# Editing a nanobody against a VOC family protein

The target is a VOC family protein from Actinomycetota: MTQTATPNPVTWFEIHSADPDRTKAFYGSVFGWTFDDSMPGYSMIDLGDGAPIGGGIAHNDNQYPNDAVFLVQVPDVAAALAAVTEHGGSVVAEQQQTPIGLTFGYAANPDGSVFGVWCPPAE

The starting nanobody, numbered sequentially along its chain: QVQLVETGGGLVQAGGSLRLSCAASGNISSFLNMGWYRQAPGKQRELVAAILLQRTLYYADSVQGRFTISRDNAKNAVYLQMNSLTPEDTAVYFCNAEGEAEPGSGEFYDYWGQGTQVTVSS

Predicted structure:
Amino acid sequence: MTQTATPNPVTWFEIHSADPDRTKAFYGSVFGWTFDDSMPGYSMIDLGDGAPIGGGIAHNDNQYPNDAVFLVQVPDVAAALAAVTEHGGSVVAEQQQTPIGLTFGYAANPDGSVFGVWCPPAE
Amino acid sequence: QVQLVETGGGLVQAGGSLRLSCAASGNISSFLNMGWYRQAPGKQRELVAAILLQRTLYYADSVQGRFTISRDNAKNAVYLQMNSLTPEDTAVYFCNAEGEAEPGSGEFYDYWGQGTQVTVSS
């Protein structure tokens, strides 16, 4: 068994909402966040270049709860989802891929808390 | 509708450098991923460099250590600094921006520039 040298980092967060406009108004009022809505169904949060991670607000399409989740960067999404299941969690959404080749998926820990995983494109 | 316009291409001798710029008509902070592709004659378009999830830098093995991708939100632009160029880098370079319409949906929107020619002579 080989030890990994570095823990897999959290590099993104997402807020899933049945009412994204209301959610944006709330976070804008409380924390001064601003949003770029140039993409349907997903609002990027402008936290400035100095923020350690970025995030977005997405319509949950009645398929996911209203929640806020982190996404962990992993070397292999399918392997990470399998490891989640092996350790008592569950898969919420199997691996999917964007046109650039980024892969991602969503899982829940044994208590049911949802999080995501993602991986950069393979060579 | 977002438009992406690449500039900075041209003819350069091997070992030289070029800096490509991609100016966007829309706000680049709204895109999940932005990148540079290239296409040499007779070859498929390939991803060269990207800024993934607005912060994580990706480079193809063939350009690692020689190319640097960056962005400037104030100027609404993405750059590709290309150093130590070789004739194998000759291609049309395209800027690309993409984002996710809904989480888990698999539906993404992307935009492409028209491309800028880079020619590296021996």
């Amino acid at each position: 068994m080989t030890q990994t040298a570095t823990p897999n980092p959290v590099t993104w967060f997402e807020i899933h909402s049945a009412d994204p406009d209301r959610t944006k108004a709330f976070y804008g009022s409380v924390f001064g966040w601003t949003f770029d809505d140039s993409m349907p169904g997903y609002s990027m949060i402008d936290l400035g270049d100095g923020a350690p991670i970025g995030g977005g607000i997405a319509h949950n399409d009645n398929q996911y709860p209203n929640d806020a989740v982190f996404l962990v960067q992993v070397p292999d999404v399918a392997a990470a989802l399998a490891a989640v299941t092996e350790h008592g969690g569950s898969v919420v959404a199997e691996q999917q891929q964007t046109p650039i080749g980024l892969t991602f998926g969503y899982a829940a820990n044994p208590d049911g808390s949802v999080f995501g995983v993602w991986c950069p494109p393979a060579e | 509708q977002v438009q992406l316009v690449e500039t900075g291409g041209g003819l350069v001798q091997a070992g030289g450098s070029l800096r490509l710029s991609c100016a966007a008509s829309g706000n680049i902070s709204s895109f999940l991923n932005m990148g540079w592709y290239r296409q040499a004659p007779g070859k498929q378009r390939e991803l060269v460099a990207a800024i993934l999830l607005q912060r994580t830098l990706y480079y193809a093995d063939s350009v690692q250590g020689r190319f640097t991708i960056s962005r400037d939100n104030a100027k609404n632009a993405v750059y590709l600094q290309m150093n130590s160029l070789t004739p194998e880098d000759t291609a049309v370079y395209f800027c690309n921006a993409e984002g996710e319409a809904e989480p888990g949906s698999g539906e993404f929107y992307d935009y492409w520039g028209q491309g800028t020619q880079v020619t590296v002579s021996s």

All structures and outcomes here are a model's predictions, plausible but untested by experiment.

## S to W at position 29, L to S at position 53

This mutant is far inferior by the score to the starting design, which remains the running best. The binder's S29, in CDR1, only grazes the target's D36 and M44, while its L53, in CDR2, rests against the target's W12, L102 and W118. The model cannot place the mutant reliably. A small, polar serine probably leaves that hydrophobic patch uncovered, though the bulky tryptophan may also interfere.

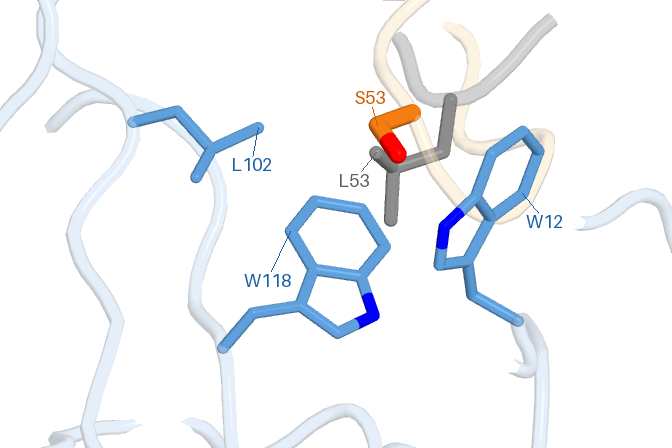
L to S at position 53, overlaid on the earlier pose by the target's W12, L102 and W118, with the old side chain gray, the new one orange and target residues blue. In every panel, a dashed line is a polar contact in that particular model; the discussion ignores those that don't recur across predictions.

## Y to W at position 59, F to W at position 108

By the score, the pair is far inferior to the running best and is dropped. The binder's Y59, in CDR2, has no consistent target contact, but its F108, in CDR3, lies against the target's T98, P99 and F104. No dependable pose emerges. The larger indole may not fit where the phenyl ring does, although position 59 could also be responsible.

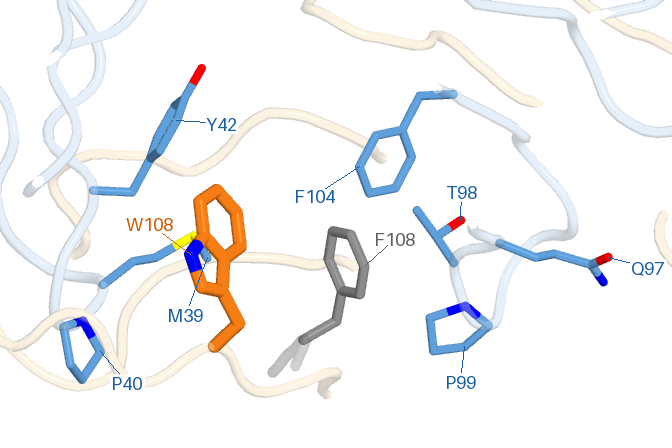
F to W at position 108, overlaid on the earlier pose near the target's T98, P99 and F104.

## L to N at position 53, P to G at position 103

The result is far inferior by the score, so neither edit is kept. Asparagine brings a polar amide to the leucine's hydrophobic site. In CDR3, glycine replaces a rigid proline that touches the target's A58. The binding mode becomes uncertain, and either poorer nonpolar packing or a floppier loop could explain why.

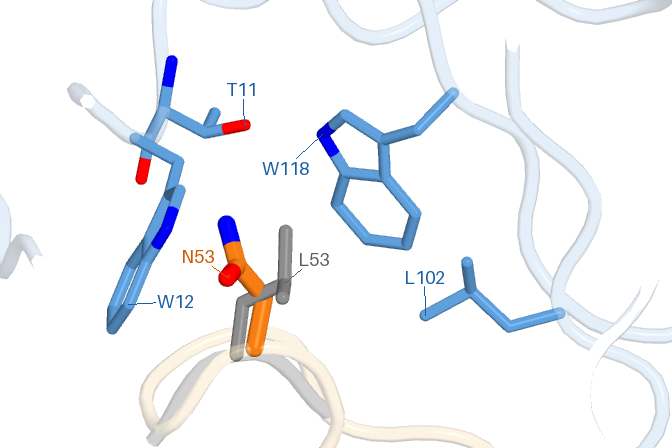
L to N at position 53, overlaid on the earlier pose beside the target's W12, L102 and W118.

## R to D at position 55, T to D at position 56

These CDR2 edits give a mutant far inferior by the score, and the running best stands. The binder's R55 hydrogen-bonds to the backbone of the target's G48 and A51 and leans on I53 and G54, while the binder's T56 touches the target's W118. No trustworthy complex is predicted. Aspartate lacks arginine's reach and hydrogen-bond donors, and two new negative charges near the target's D49 may be repelled.

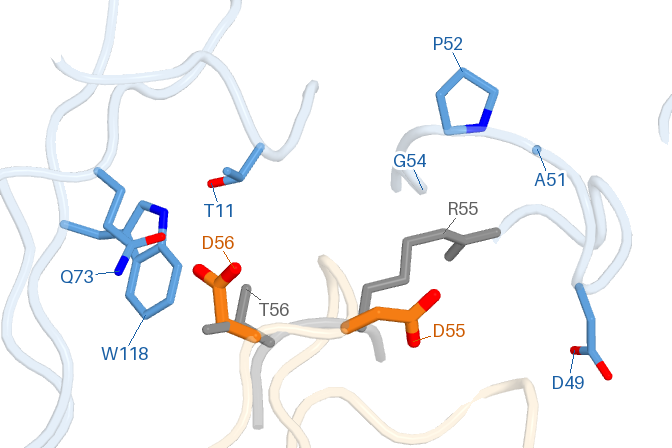
R to D at position 55 and T to D at position 56, overlaid on the earlier pose near the target's D49, A51 and W118.

## L to I at position 53, F to S at position 108

Against the running best, this mutant is far inferior by the score and is discarded. Its placement on the target is unresolved. Isoleucine stays hydrophobic but branches closer to the backbone, which may spoil the fit against the target's W12 and W118. Serine removes the ring that covers the target's P99 and F104, so the isoleucine cannot be judged alone.

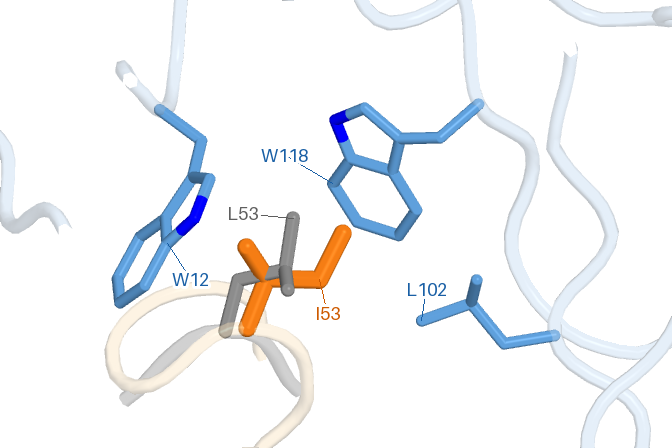
L to I at position 53, overlaid on the earlier pose with the target's W12, L102 and W118.

## S to I at position 30, Y to I at position 59

The score marks this combination as far inferior, and the starting design is retained. The binder's S30, in CDR1, touches the target's D36 and hydrogen-bonds to S38. Isoleucine is bulkier and has no hydroxyl, so it may suit this polar spot poorly. With no reliable pose, a structural effect at position 59 remains just as possible.

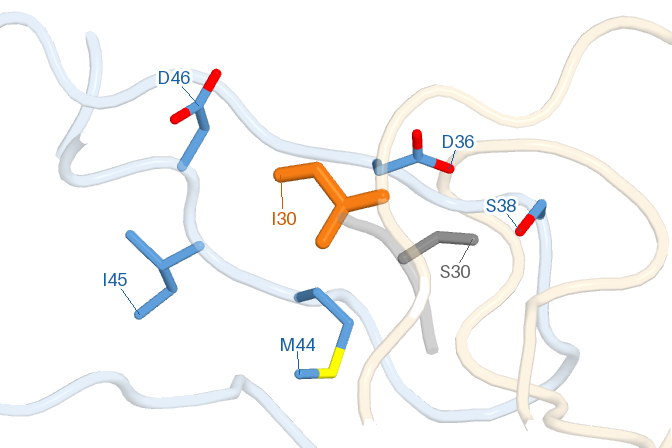
S to I at position 30, overlaid on the earlier pose near the target's D36 and S38.

## E to R at position 102, P to L at position 103

This CDR3 mutant is far superior by the score and becomes the running best. The binder's E102 has no lasting contact, whereas arginine reaches the target's H59 and D61, forming a salt bridge with the latter. Leucine exchanges the proline's contact with the target's A58 for packing against H16 and Y106. The binder's E100 also comes to rest on the target's Y42. Both better charge pairing and added packing plausibly help, but their shares are unknown.

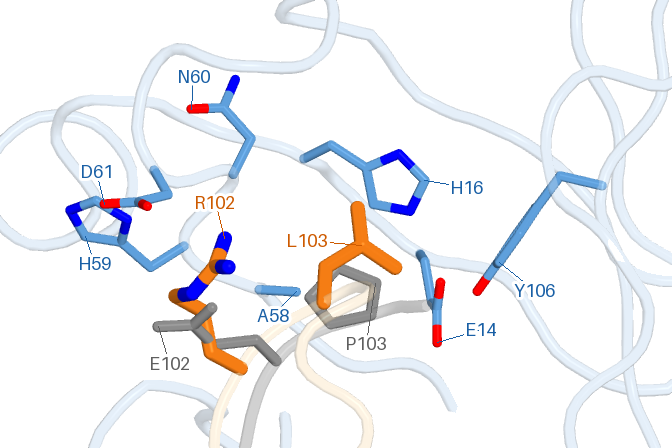
E to R at position 102 and P to L at position 103, among the target's H16, H59, D61 and Y106.

## E to D at position 98, Y to R at position 111

Compared with the new running best, these CDR3 edits are far inferior by the score and are rejected. Aspartate keeps the glutamate's hydrogen bonds to the target's T98 and I100 backbone. Arginine loses the tyrosine's light touch on the target's M39.

Elsewhere, the binder's F108 and D110 gain contacts, but its S30, E100 and Y109 let go of the target's S38, Y42 and P40, respectively. Holding the same bonds with a shorter side chain may pull the loop out of place.

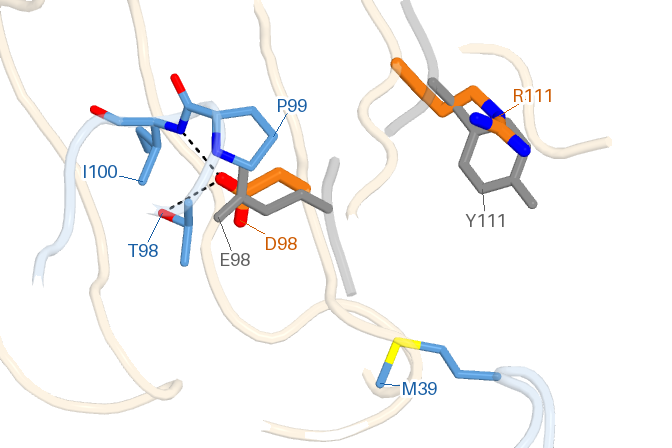
E to D at position 98 and Y to R at position 111, with the target's M39, T98, P99 and I100.

## Y to H at position 58, E to N at position 98

The mutant is inferior by the score, leaving the running best unchanged. In CDR2, histidine keeps the tyrosine's contact with the target's P121 and adds P120. Asparagine preserves the hydrogen bonds at position 98, much as aspartate does. Despite some new packing elsewhere, contacts with the target's Y42 and P40 again disappear. This hints that glutamate's length matters, though neither replacement is tested alone.

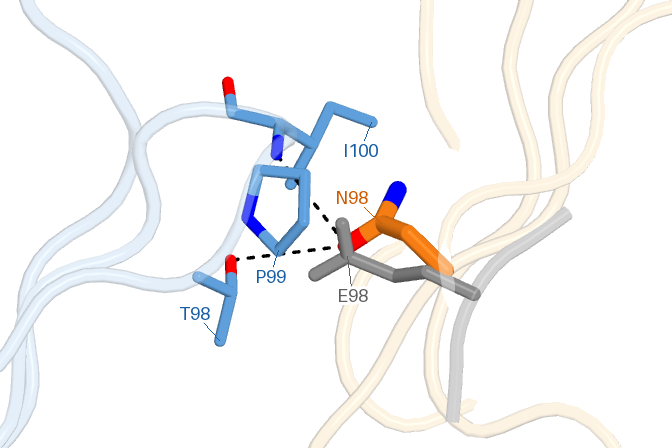
E to N at position 98, beside the target's T98, P99 and I100.

## G to E at position 106, F to L at position 108

By the score, this CDR3 pair is far inferior and is not carried forward. Glutamate loses the glycine's faint contact with the target's Q96. Leucine touches only the target's P99, where phenylalanine also covers T98 and F104. New contacts from the binder's R102 evidently do not compensate. A flat aromatic ring seems to suit this site, and glycine may allow a bend that glutamate resists.

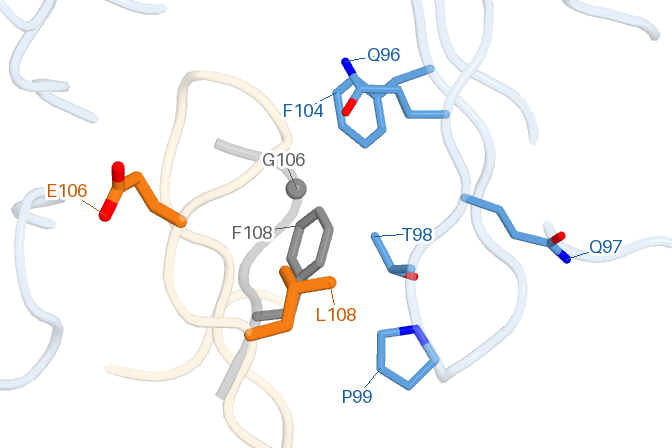
G to E at position 106 and F to L at position 108, near the target's Q96, T98, P99 and F104.

## L to W at position 32, L to S at position 103

This mutant is about level by the score with the running best, which stays. In CDR1, tryptophan keeps the leucine's contact with the target's M44 and trades W12 for Y42 and T98. Serine gives up the target's H16 and Y106, merely brushing G41, A58 and H59. The binder's R71 gains a salt bridge to the target's D49. Gains may offset losses, or leucine at position 103 may matter less than its contacts suggest.

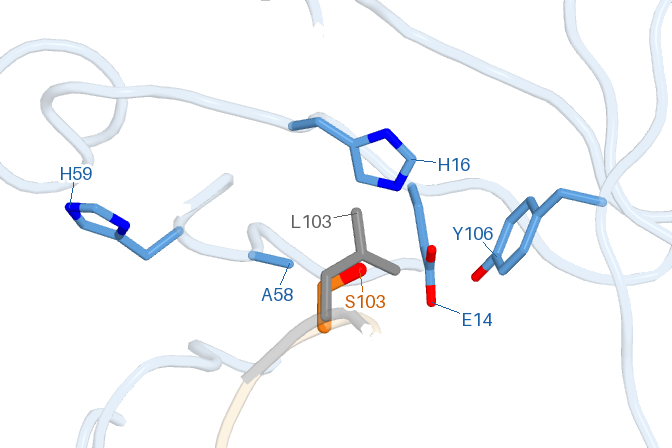
L to S at position 103, near the target's H16, A58, H59 and Y106.

## S to D at position 30, A to E at position 101

These edits are inferior by the score and are set aside. Aspartate maintains the hydrogen bond to the target's S38 but places a negative charge beside D36, which probably repels it. In CDR3, glutamate only skims the target's P40, G41 and Y42, as alanine does, so its charge gains no evident partner. The binder's Y109 also loses the target's P40.

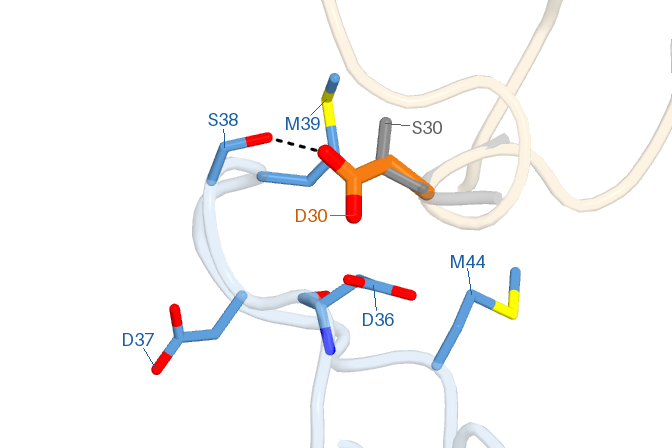
S to D at position 30, next to the target's D36 and S38.

## S to Y at position 30, L to Y at position 52

The running best holds, as this mutant is far inferior by the score. The binder's L52, in CDR2, nestles among the target's I100, L102, W118, P120 and P121, while its S30 sits against the target's D36. The model finds no convincing pose with the tyrosines. Either ring may be too large for the space available.

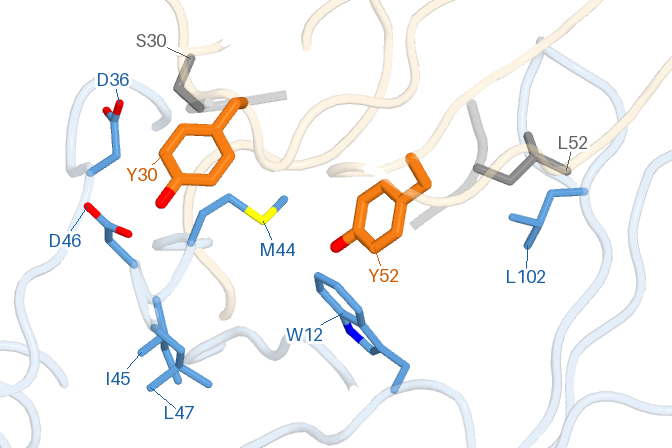
S to Y at position 30 and L to Y at position 52, overlaid on the earlier pose near the target's W12, D36, M44 and L102.

## L to I at position 32, Q to M at position 54

Far inferior by the score, this mutant is also discarded. The binder's L32 and its CDR2 residue Q54 both lie against the target's W12 and M44, and the pose becomes unreliable once they change. The old contacts do not explain this, since both replacements are hydrophobic. Isoleucine's branching or the loss of glutamine's amide might be responsible.

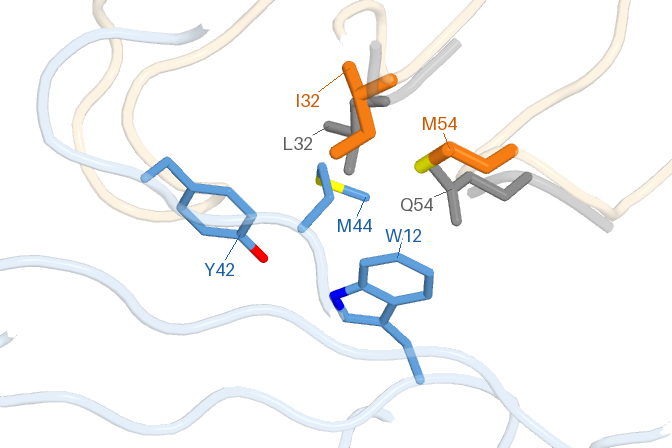
L to I at position 32 and Q to M at position 54, with the target's W12, Y42 and M44.

## L to N at position 32, E to A at position 100

The mutant is far superior by the score and takes over as the running best. Asparagine keeps the contact with the target's M44 but not W12. In CDR3, alanine still touches the target's Y42 while removing a negative charge close to E14.

The binder's L103 gains a backbone-to-backbone hydrogen bond with the target's H59 and packs against N60, and the binder's E98 settles against the target's T98. The binder's S30 and L52 lose the target's S38 and L102, respectively. Relief of repulsion plausibly lets CDR3 seat better, although the asparagine may contribute too.

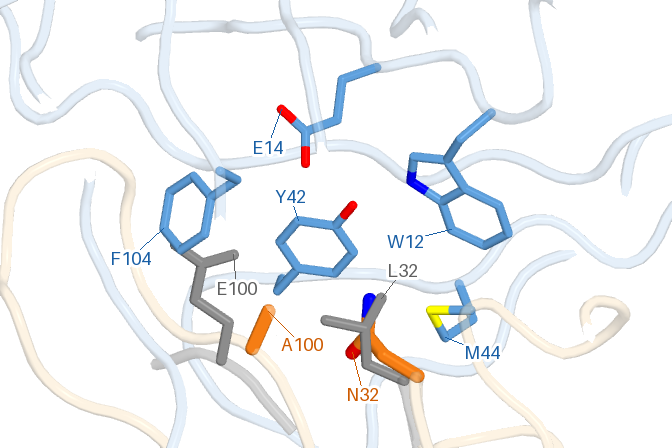
L to N at position 32 and E to A at position 100, near the target's E14, Y42 and M44.

## L to M at position 53, R to W at position 102

By the score, this pair is far inferior to the running best and is not adopted. Methionine retains the leucine's contacts with the target's W12, L102 and W118. Tryptophan leaves the arginine's site at the target's G41 and H59 for E14, Y42 and Y106. The binder's A100 loses the target's Y42, and its L103 loses H59 and N60 on the target. The large ring appears to displace its neighbours, though a cost from methionine cannot be excluded.

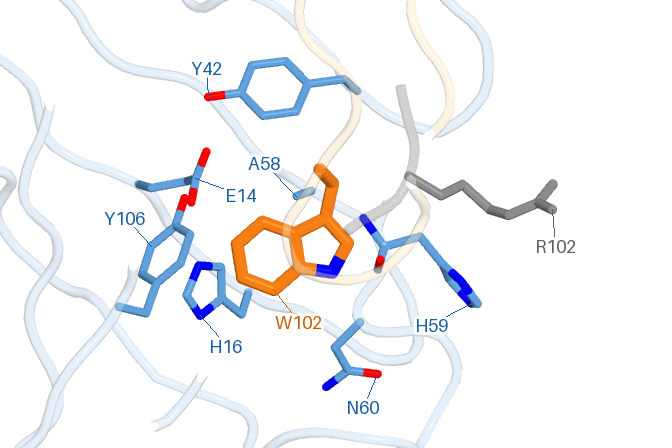
R to W at position 102, with the old binder overlaid on the new pose near the target's E14, Y42, H59 and Y106.

## What this target wants from a binder

The overall best design is far superior by the score to the start and has a confidently modelled interface. It carries L to N at position 32, E to A at position 100, E to R at position 102 and L to L-bearing CDR3 packing from the edit P to L at position 103.

Its sequence is: QVQLVETGGGLVQAGGSLRLSCAASGNISSFNNMGWYRQAPGKQRELVAAILLQRTLYYADSVQGRFTISRDNAKNAVYLQMNSLTPEDTAVYFCNAEGAARLGSGEFYDYWGQGTQVTVSS

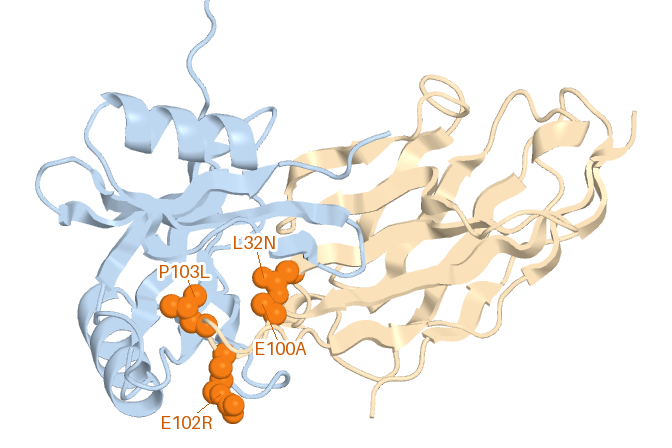
The final complex, with the target pale blue, the binder pale orange and the side chains that differ from the start as orange spheres.

Because every edit comes paired, preferences at single positions are inferences. In CDR2, the predictions favor leucines at positions 52 and 53 against the hydrophobic surface around the target's W12, I100 and W118. They also favor keeping the binder's Q54 and T56, with R55 bonding to the target's backbone. In CDR1, a small, neutral serine suits position 30, and asparagine is accommodated at position 32.

In CDR3, the predictions favor the binder's E98 and F108 against the target's T98 to I100 stretch, with glycine at position 106. Position 100 appears to want a small, uncharged side chain. Arginine is favored at position 102, although its salt bridge is absent from the final model. Leucine at position 103 packs against the target's H16, N60, Y64 and Y106, but serine there is tolerated in one pairing.

The changes to avoid, by these predictions, are negative charges near the target's E14, D36 and D49, bulky rings at binder positions 30, 52 and 102, a shorter side chain at position 98, and replacement of the binder's L53 or F108.